Side-chain replacements in a minibinder against a putative Vibrio acyl-CoA N-acyltransferase

The chemical problem at this site is to cover exposed hydrophobic side chains while accommodating the acidic groups and backbone carbonyls around them. The target is a putative acyl-CoA N-acyltransferase from Vibrio, and the binder has 73 residues. All structures and binding outcomes here come from evaluating computer-generated models, not from measurement.

Target sequence: MRWKVCSFEQITNIELYQLLKLRVDIFIVEQNAPYSDLDGKDHAEGVLHVLGIEGDEVVAYARLLPEGLGYPVEVLPFLDGSEKETAIGRVVVKASHRGTGVGHELMRVSLNAMKEHGFSTPVFISAQSYLTDYYQQHGFTVFTPAYSEDGCDMRGMRSESLVV

Starting binder: GIEIVESYEKAEVANGKLFLVFMYLIKSDGKFYLAAIFYEIDVKSGKILEETVPFKEVTNPKFIERIKEEFSQ

Predicted structure:
Amino acid sequence: MRWKVCSFEQITNIELYQLLKLRVDIFIVEQNAPYSDLDGKDHAEGVLHVLGIEGDEVVAYARLLPEGLGYPVEVLPFLDGSEKETAIGRVVVKASHRGTGVGHELMRVSLNAMKEHGFSTPVFISAQSYLTDYYQQHGFTVFTPAYSEDGCDMRGMRSESLVV
Amino acid sequence: GIEIVESYEKAEVANGKLFLVFMYLIKSDGKFYLAAIFYEIDVKSGKILEETVPFKEVTNPKFIERIKEEFSQ
């Protein structure tokens, strides 16, 4: 497994096709949640892309968002108004690679990349409710009530530290 | 006086539950406040979970503008 952390401009055409296919295959097709996955943030300033590559295939992905870009409206009442919240989103592992430790490695690489690139804390994740234990293993805690997002049962989670 | 500057409401069914959210950006005596009520209602049993976020002053102008933008979406 090779890990690549890059800006949008550093993604090759083939890598971009594969990561978007992976996002669509999981978030829209597998989760049966029709929404517009291309939200305009992929090429925003300061956004980083984490690609897990096996051979010539992207099999894991996460998007790292700088301050103020990564939380749904339902979370606003629980923020302190500092405008320092950063985020990890679009966390996905190809079905063939689930249960192999790739997901945990993806989170470790993502948090380390945020630290190396000077991302502030807290780090936010809008997490599906069934994944809260997974994110808790990486230092995230629930801090909001349940809310819905694109037809999914969600919890707002945050970590006050980039050191796991 | 209390002025409702912007409000947000959403209702959606997910995972066998009805999620309701009501949020308000309020202006009173030149100050801004944010409040919310969240409901999670089990569609089958009718059991209701409620969480109320009492009025919390918000002072950062950038954050106030973000709330206005997000609520108007």
């Amino acid at each position: 497994m090779r890990w690549k952390v890059c800006s949008f401009e550093q993604i090759t055409n083939i890598e971009l096709y594969q990561l978007l296919k992976l996002r669509v295959d999981i978030f829209i097709v597998e989760q049966n949640a029709p929404y517009s996955d291309l939200d305009g943030k992929d090429h925003a300033e300061g956004v980083l892309h984490v690609l897990g590559i096996e051979g010539d295939e992207v099999v894991a992905y996460a998007r790292l968002l700088p301050e103020g870009l990564g939380y749904p409206v339902e979370v606003l009442p629980f923020l302190d108004g500092s405008e320092k919240e950063t985020a990890i989103g679009r966390v996905v592992v190809k079905a063939s690679h689930r249960g192999t430790g790739v997901g945990h490695e993806l989170m470790r690489v993502s948090l380390n990349a945020m630290k190396e690139h000077g991302f502030s804390t807290p780090v936010f994740i809008s997490a599906q409710s069934y994944l809260t234990d997974y994110y808790q293993q990486h230092g995230f805690t629930v801090f909001t009530p349940a809310y819905s997002e694109d037809g999914c049962d969600m919890r707002g989670m945050r970590s006050e530290s980039l050191v796991v | 006086g209390i002025e409702i500057v912007e409000s947000y409401e959403k209702a959606e069914v997910a995972n066998g539950k009805l999620f309701l959210v009501f949020m308000y950006l309020i202006k009173s005596d030149g100050k801004f406040y944010l409040a919310a009520i969240f409901y999670e209602i089990d569609v089958k049993s009718g059991k209701i979970l409620e969480e109320t976020v009492p009025f919390k002053e918000v002072t950062n102008p950038k954050f106030i503008e973000r709330i206005k933008e997000e609520f108007s979406q």

On the target, a helical stretch presents V73, L76, P77 and F78, with E74 and E83 close by, and a second segment runs from P145 to R155. The binder meets them with a four-stranded sheet and a helix. Each round alters the best design so far, called the template. Replacements always refer to the binder.

Round 1. The binder is changed by Y8D/A36E, and a large impairment of binding is predicted. In the template, Y8 rests on target V73 and A36 on target P77. The variant has no reliable pose, so its contacts are unknown. Placing carboxylates against nonpolar side chains, near target E74, is probably costly.

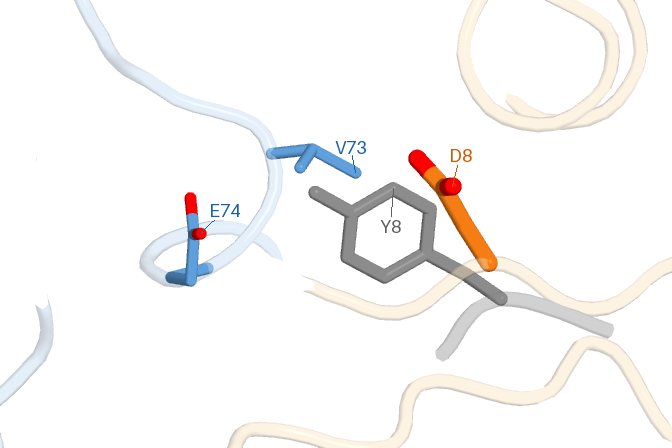
Y8D near target V73 and E74, with the variant laid onto the template's pose, the old side chain gray, the new one orange and target residues blue. Only one of the repeated predictions is pictured each time, with dashes for its possible hydrogen bonds; some don't hold up in repeat predictions, and the text doesn't count them.

Round 2. A14N/R66K yields a binder expected to grip the target much less firmly than the template does. N14, on the first strand, gains a hydrogen bond to target S148 but gives up alanine's contact with C152. On the helix, R66 lies against target G68 and Y71, hydrogen-bonds to Y71 and forms a salt bridge with E83, whereas K66 only packs on Y71. Lysine keeps the charge but may lack the reach and breadth of the guanidinium group.

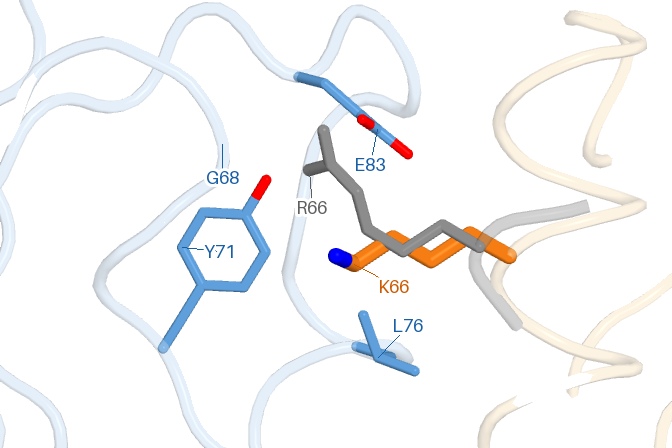
R66K with target G68, Y71, L76 and E83.

Round 3. With E51K/F63I, the modelled binder ends up binding worse. Either residue at position 51 touches target P145. The helix residue F63 spans target L76, L79, G81 and E83, but isoleucine reaches only L76 and E83. Binder E70 also leaves target L76. The reduced coverage may outweigh a new hydrogen bond from binder Y8 to target E74.

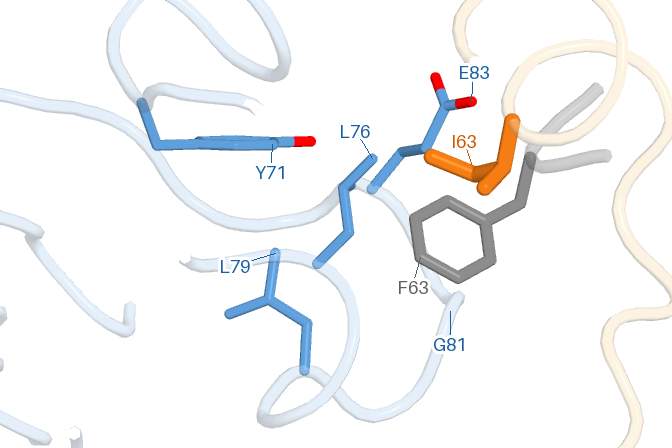
F63I with target Y71, L76, L79, G81 and E83.

Round 4. The predicted effect of F63Y/R66F is strongly unfavorable for binding. Y63 keeps most of the phenylalanine's packing and hydrogen-bonds to the backbone of target L76, though it loses E83. F66 touches only L76, abandoning G68, Y71 and the E83 salt bridge. As in round 2, the loss of arginine's polar contacts is a likely contributor.

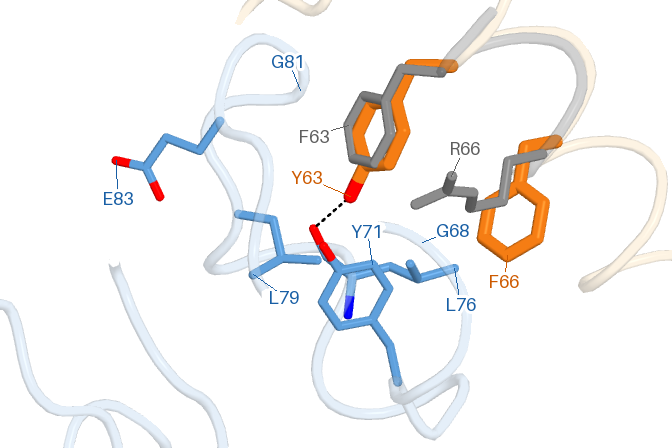
F63Y/R66F with target G68, Y71, L76, L79, G81 and E83.

Round 5. For the Y8I/F19Y variant, the computed interface binds far worse. The template's Y8 covers target V73, while F19, on the second strand, sits against target A146, Y147, S148 and D153. The variant cannot be placed with confidence. Isoleucine may cover V73 poorly, or the added hydroxyl at 19 may not fit.

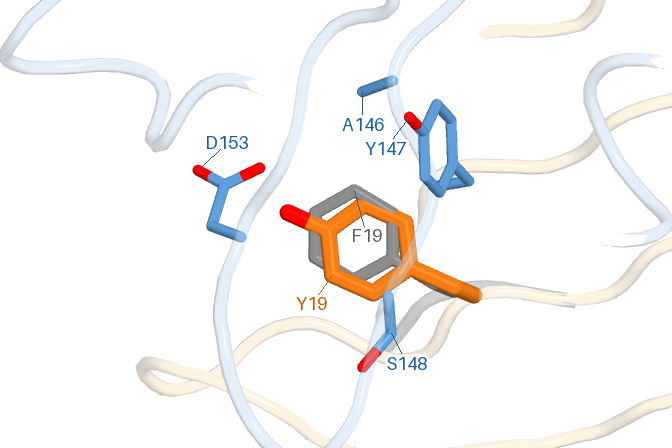
F19Y with target A146, Y147, S148 and D153.

Round 6. The binder receives K10R/L34M, and what follows is a predicted impairment. R10 preserves the salt bridge to target E74 but lacks lysine's hydrogen bond to the S148 backbone. M34 meets target L76 and P77 just as leucine does. Lysine may be better shaped to link the two target segments, although the more flexible methionine could also carry a cost.

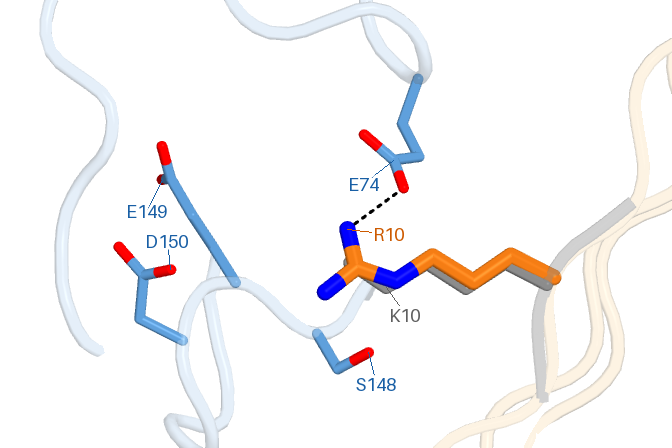
K10R with target E74, S148, E149 and D150.

Round 7. E50S/T52V gives a binder expected to hold the target about as firmly as the template. Both positions lie on the fourth strand, and neither makes a lasting target contact before or after replacement, which fits the outcome. The template is unchanged.

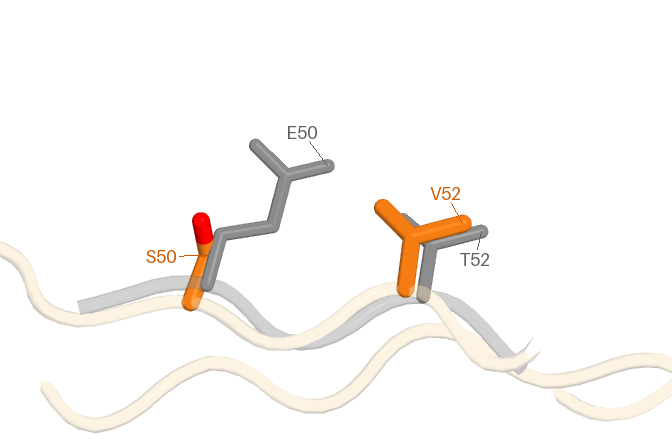
E50S/T52V, with no target residue near enough to be drawn.

Round 8. As for F38K/K56F, the binder is predicted to bind worse. F38, on the third strand, packs against target E74, F78 and P145, whereas K38 only hydrogen-bonds to the E74 backbone. F56 trades lysine's hydrogen bond to the target L79 backbone for contact with P77. Binder F19, E51 and V53 also lose touch with target D153, P145 and F78, respectively, suggesting that the sheet sits less snugly.

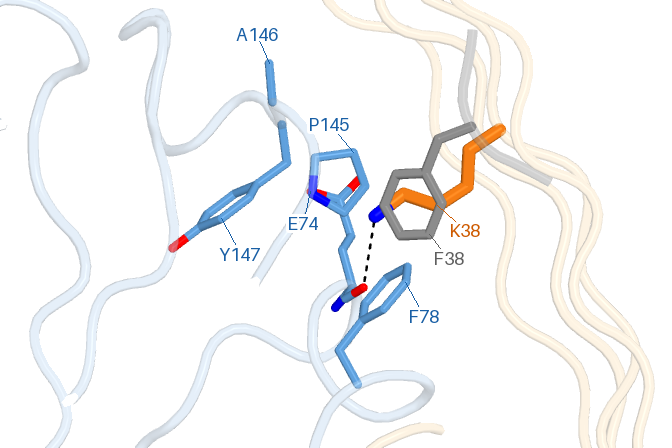
F38K with target E74, F78, P145, A146 and Y147.

Round 9. A36W/R66Y is computed to be highly unfavorable for binding. No dependable pose emerges. Tryptophan may crowd target P77 where alanine fits, and tyrosine cannot replace the salt bridge from binder R66 to target E83.

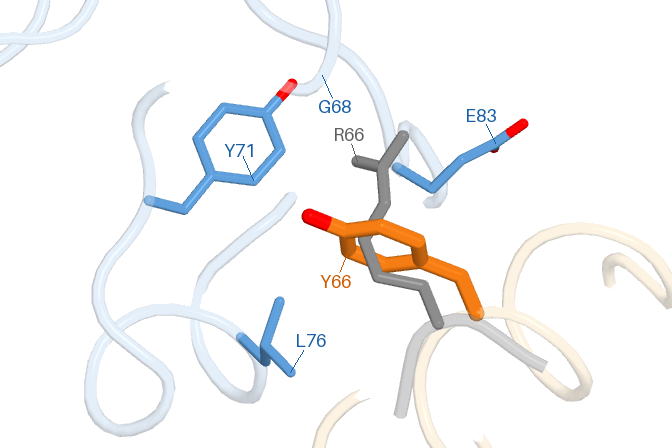
R66Y with target G68, Y71, L76 and E83.

Round 10. For the A35G/P54A variant, the modelled interface binds better. Position 35 has no steady target contact in either form, but A54 packs on target F78, which proline did not. Binder T52 now touches target P145, while E51 leaves P145 and V53 leaves F78. Removing proline, a poor fit for most β-strands, may let the fourth strand settle differently, though G35 could contribute. This variant becomes the template.

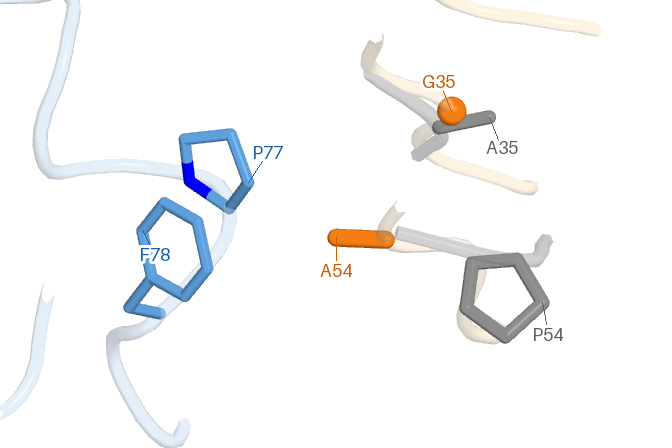
A35G/P54A with target P77 and F78.

Round 11. The new template is changed by Y8A/K10Y, with a severe impairment predicted. The variant's pose is too uncertain to assign contacts. Alanine offers little to cover target V73, and tyrosine cannot reproduce the salt bridge from binder K10 to target E74, so both may matter.

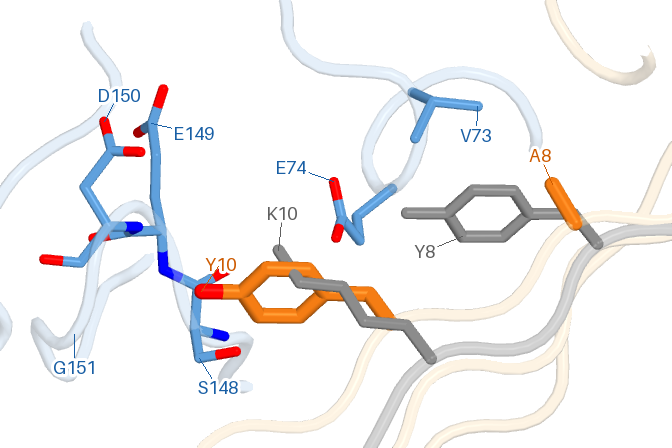
Y8A/K10Y laid onto the template's pose, with target V73, E74 and S148 to G151.

Round 12. K17Y/L34I yields a binder whose expected grip roughly matches the template's. Y17 loses lysine's salt bridge to target D153 and makes no steady contact in its place. I34 keeps the packing on target L76 and P77. The salt bridge appears dispensable, and the template stands.

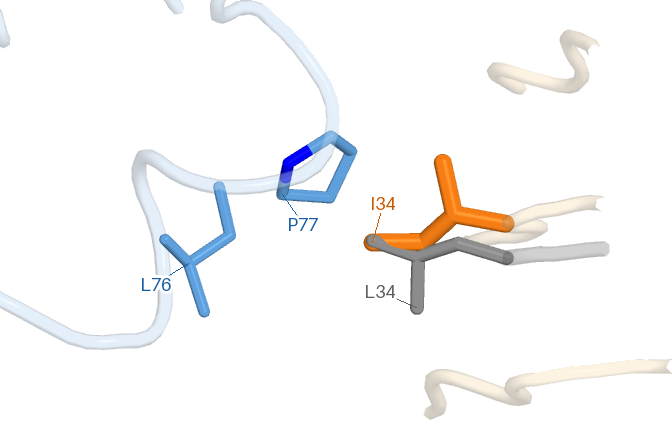
L34I with target L76 and P77.

Round 13. With A14R/E40Y, predicted binding ends up about as good as before. R14 hydrogen-bonds to the backbone of target G151 but loses C152. Y40 removes a negative charge near target D153, hydrogen-bonds to that residue and packs on A146, while binder K17 loses its D153 salt bridge. Gains and losses may cancel, and the pair is not kept.

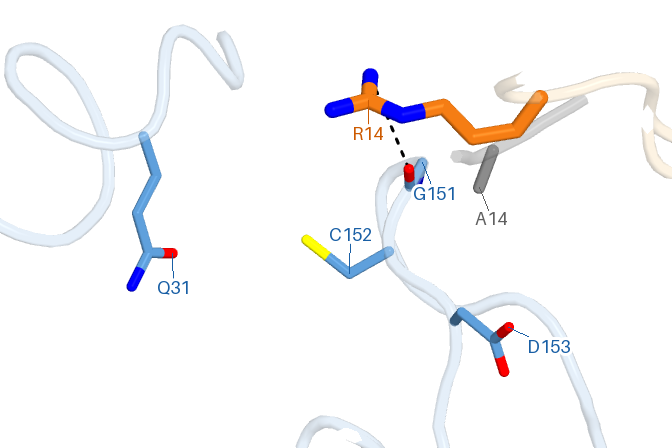
A14R with target Q31, G151, C152 and D153.

Round 14. The computed effect of M23Q/E70M is favorable for binding. On the second strand, Q23 stays against target P77 and exchanges methionine's packing on V73 for a hydrogen bond to its backbone. On the helix, M70 extends glutamate's contact with target V73 and L76 to Y71 and P72, and binder F71 now reaches L76 too. An uncharged, flexible chain plausibly suits this nonpolar patch, although the two replacements cannot be credited separately. Both enter the template.

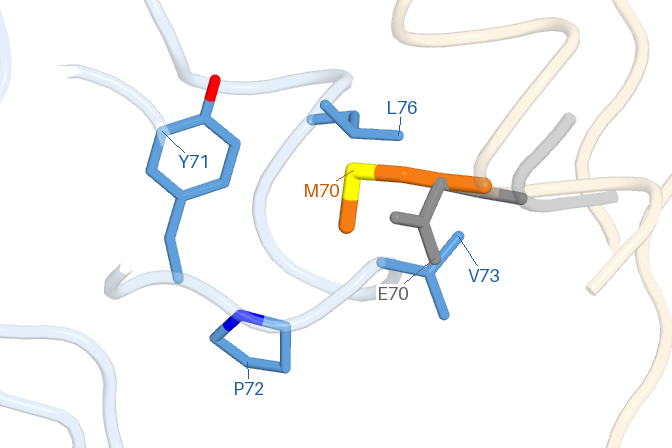
E70M with target Y71, P72, V73 and L76.

Round 15. For the I67K/F71L variant, the interface is predicted to bind far worse. K67 still touches target L76 and hydrogen-bonds to its backbone, but brings a charge to a hydrophobic patch. L71 keeps target V73 and loses L76, which binder F63 also leaves. Thinner nonpolar cover of L76 probably outweighs both that hydrogen bond and one gained between binder N15 and target D153.

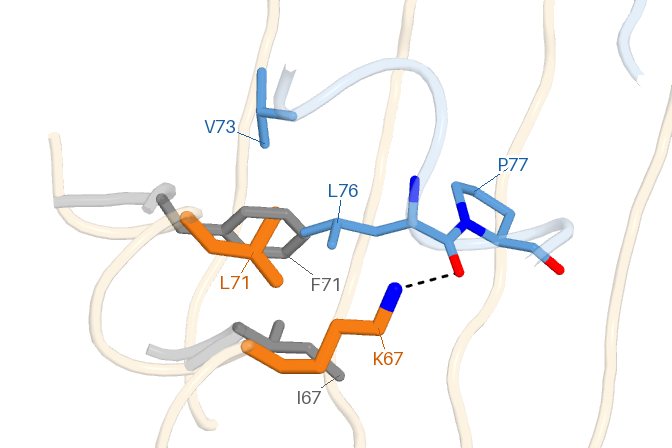
I67K/F71L with target V73, L76 and P77.

Round 16. The binder is changed by E12H/N15A, with no net effect expected on binding. H12 still packs on target S148 but lacks glutamate's hydrogen bonds to S148 and the G151 backbone. Position 15 only grazes target D153 in either form. These contacts seem to add little, and the template is retained.

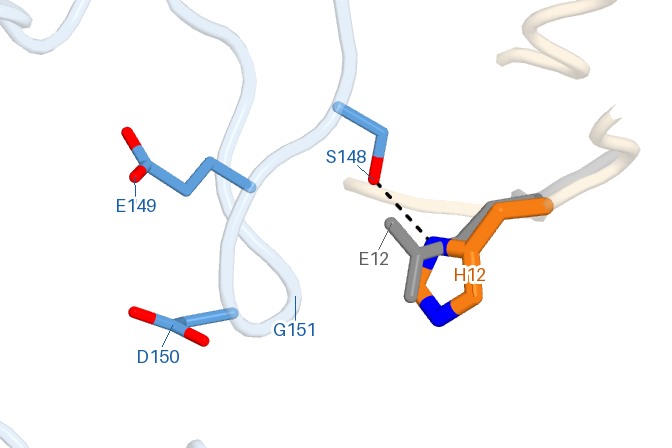
E12H with target S148, E149, D150 and G151.

The best design is that of round 14, which carries M23Q/A35G/P54A/E70M. It has a confidently modelled interface and is predicted to bind far better than the starting design.

Final binder: GIEIVESYEKAEVANGKLFLVFQYLIKSDGKFYLGAIFYEIDVKSGKILEETVAFKEVTNPKFIERIKEMFSQ

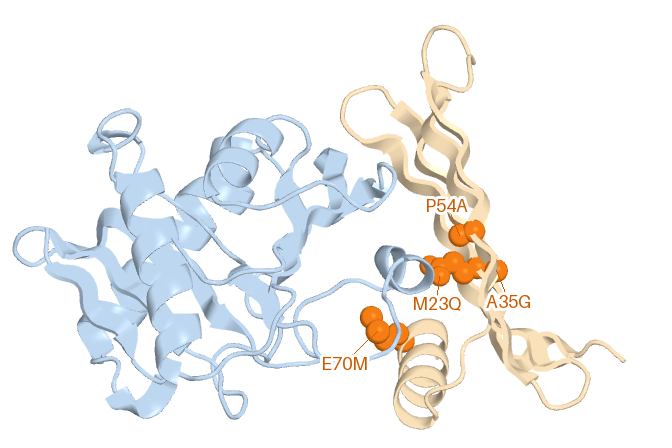
The whole final complex, with the target pale blue, the binder pale orange and side chains that differ from the start as orange spheres.

The predictions favor close nonpolar cover of target V73, L76, P77 and F78, with the caveat that every replacement was tested in a pair. On the binder, this means aromatic residues at 8, 38, 63 and 71, leucine or isoleucine at 34, isoleucine at 67, methionine at 70 and alanine at 36 and 54. F19 covers the target's second segment. The favored polar contacts are specific: K10 links target E74 to the S148 backbone, R66 joins Y71 and E83, and Q23 and K56 bond to the target backbone. Binder positions 12, 15, 17, 50 and 52 appear more tolerant. The models argue against adding charge over the hydrophobic patch, shrinking the aromatic residues, enlarging position 36, or treating lysine and arginine as interchangeable at 10 and 66.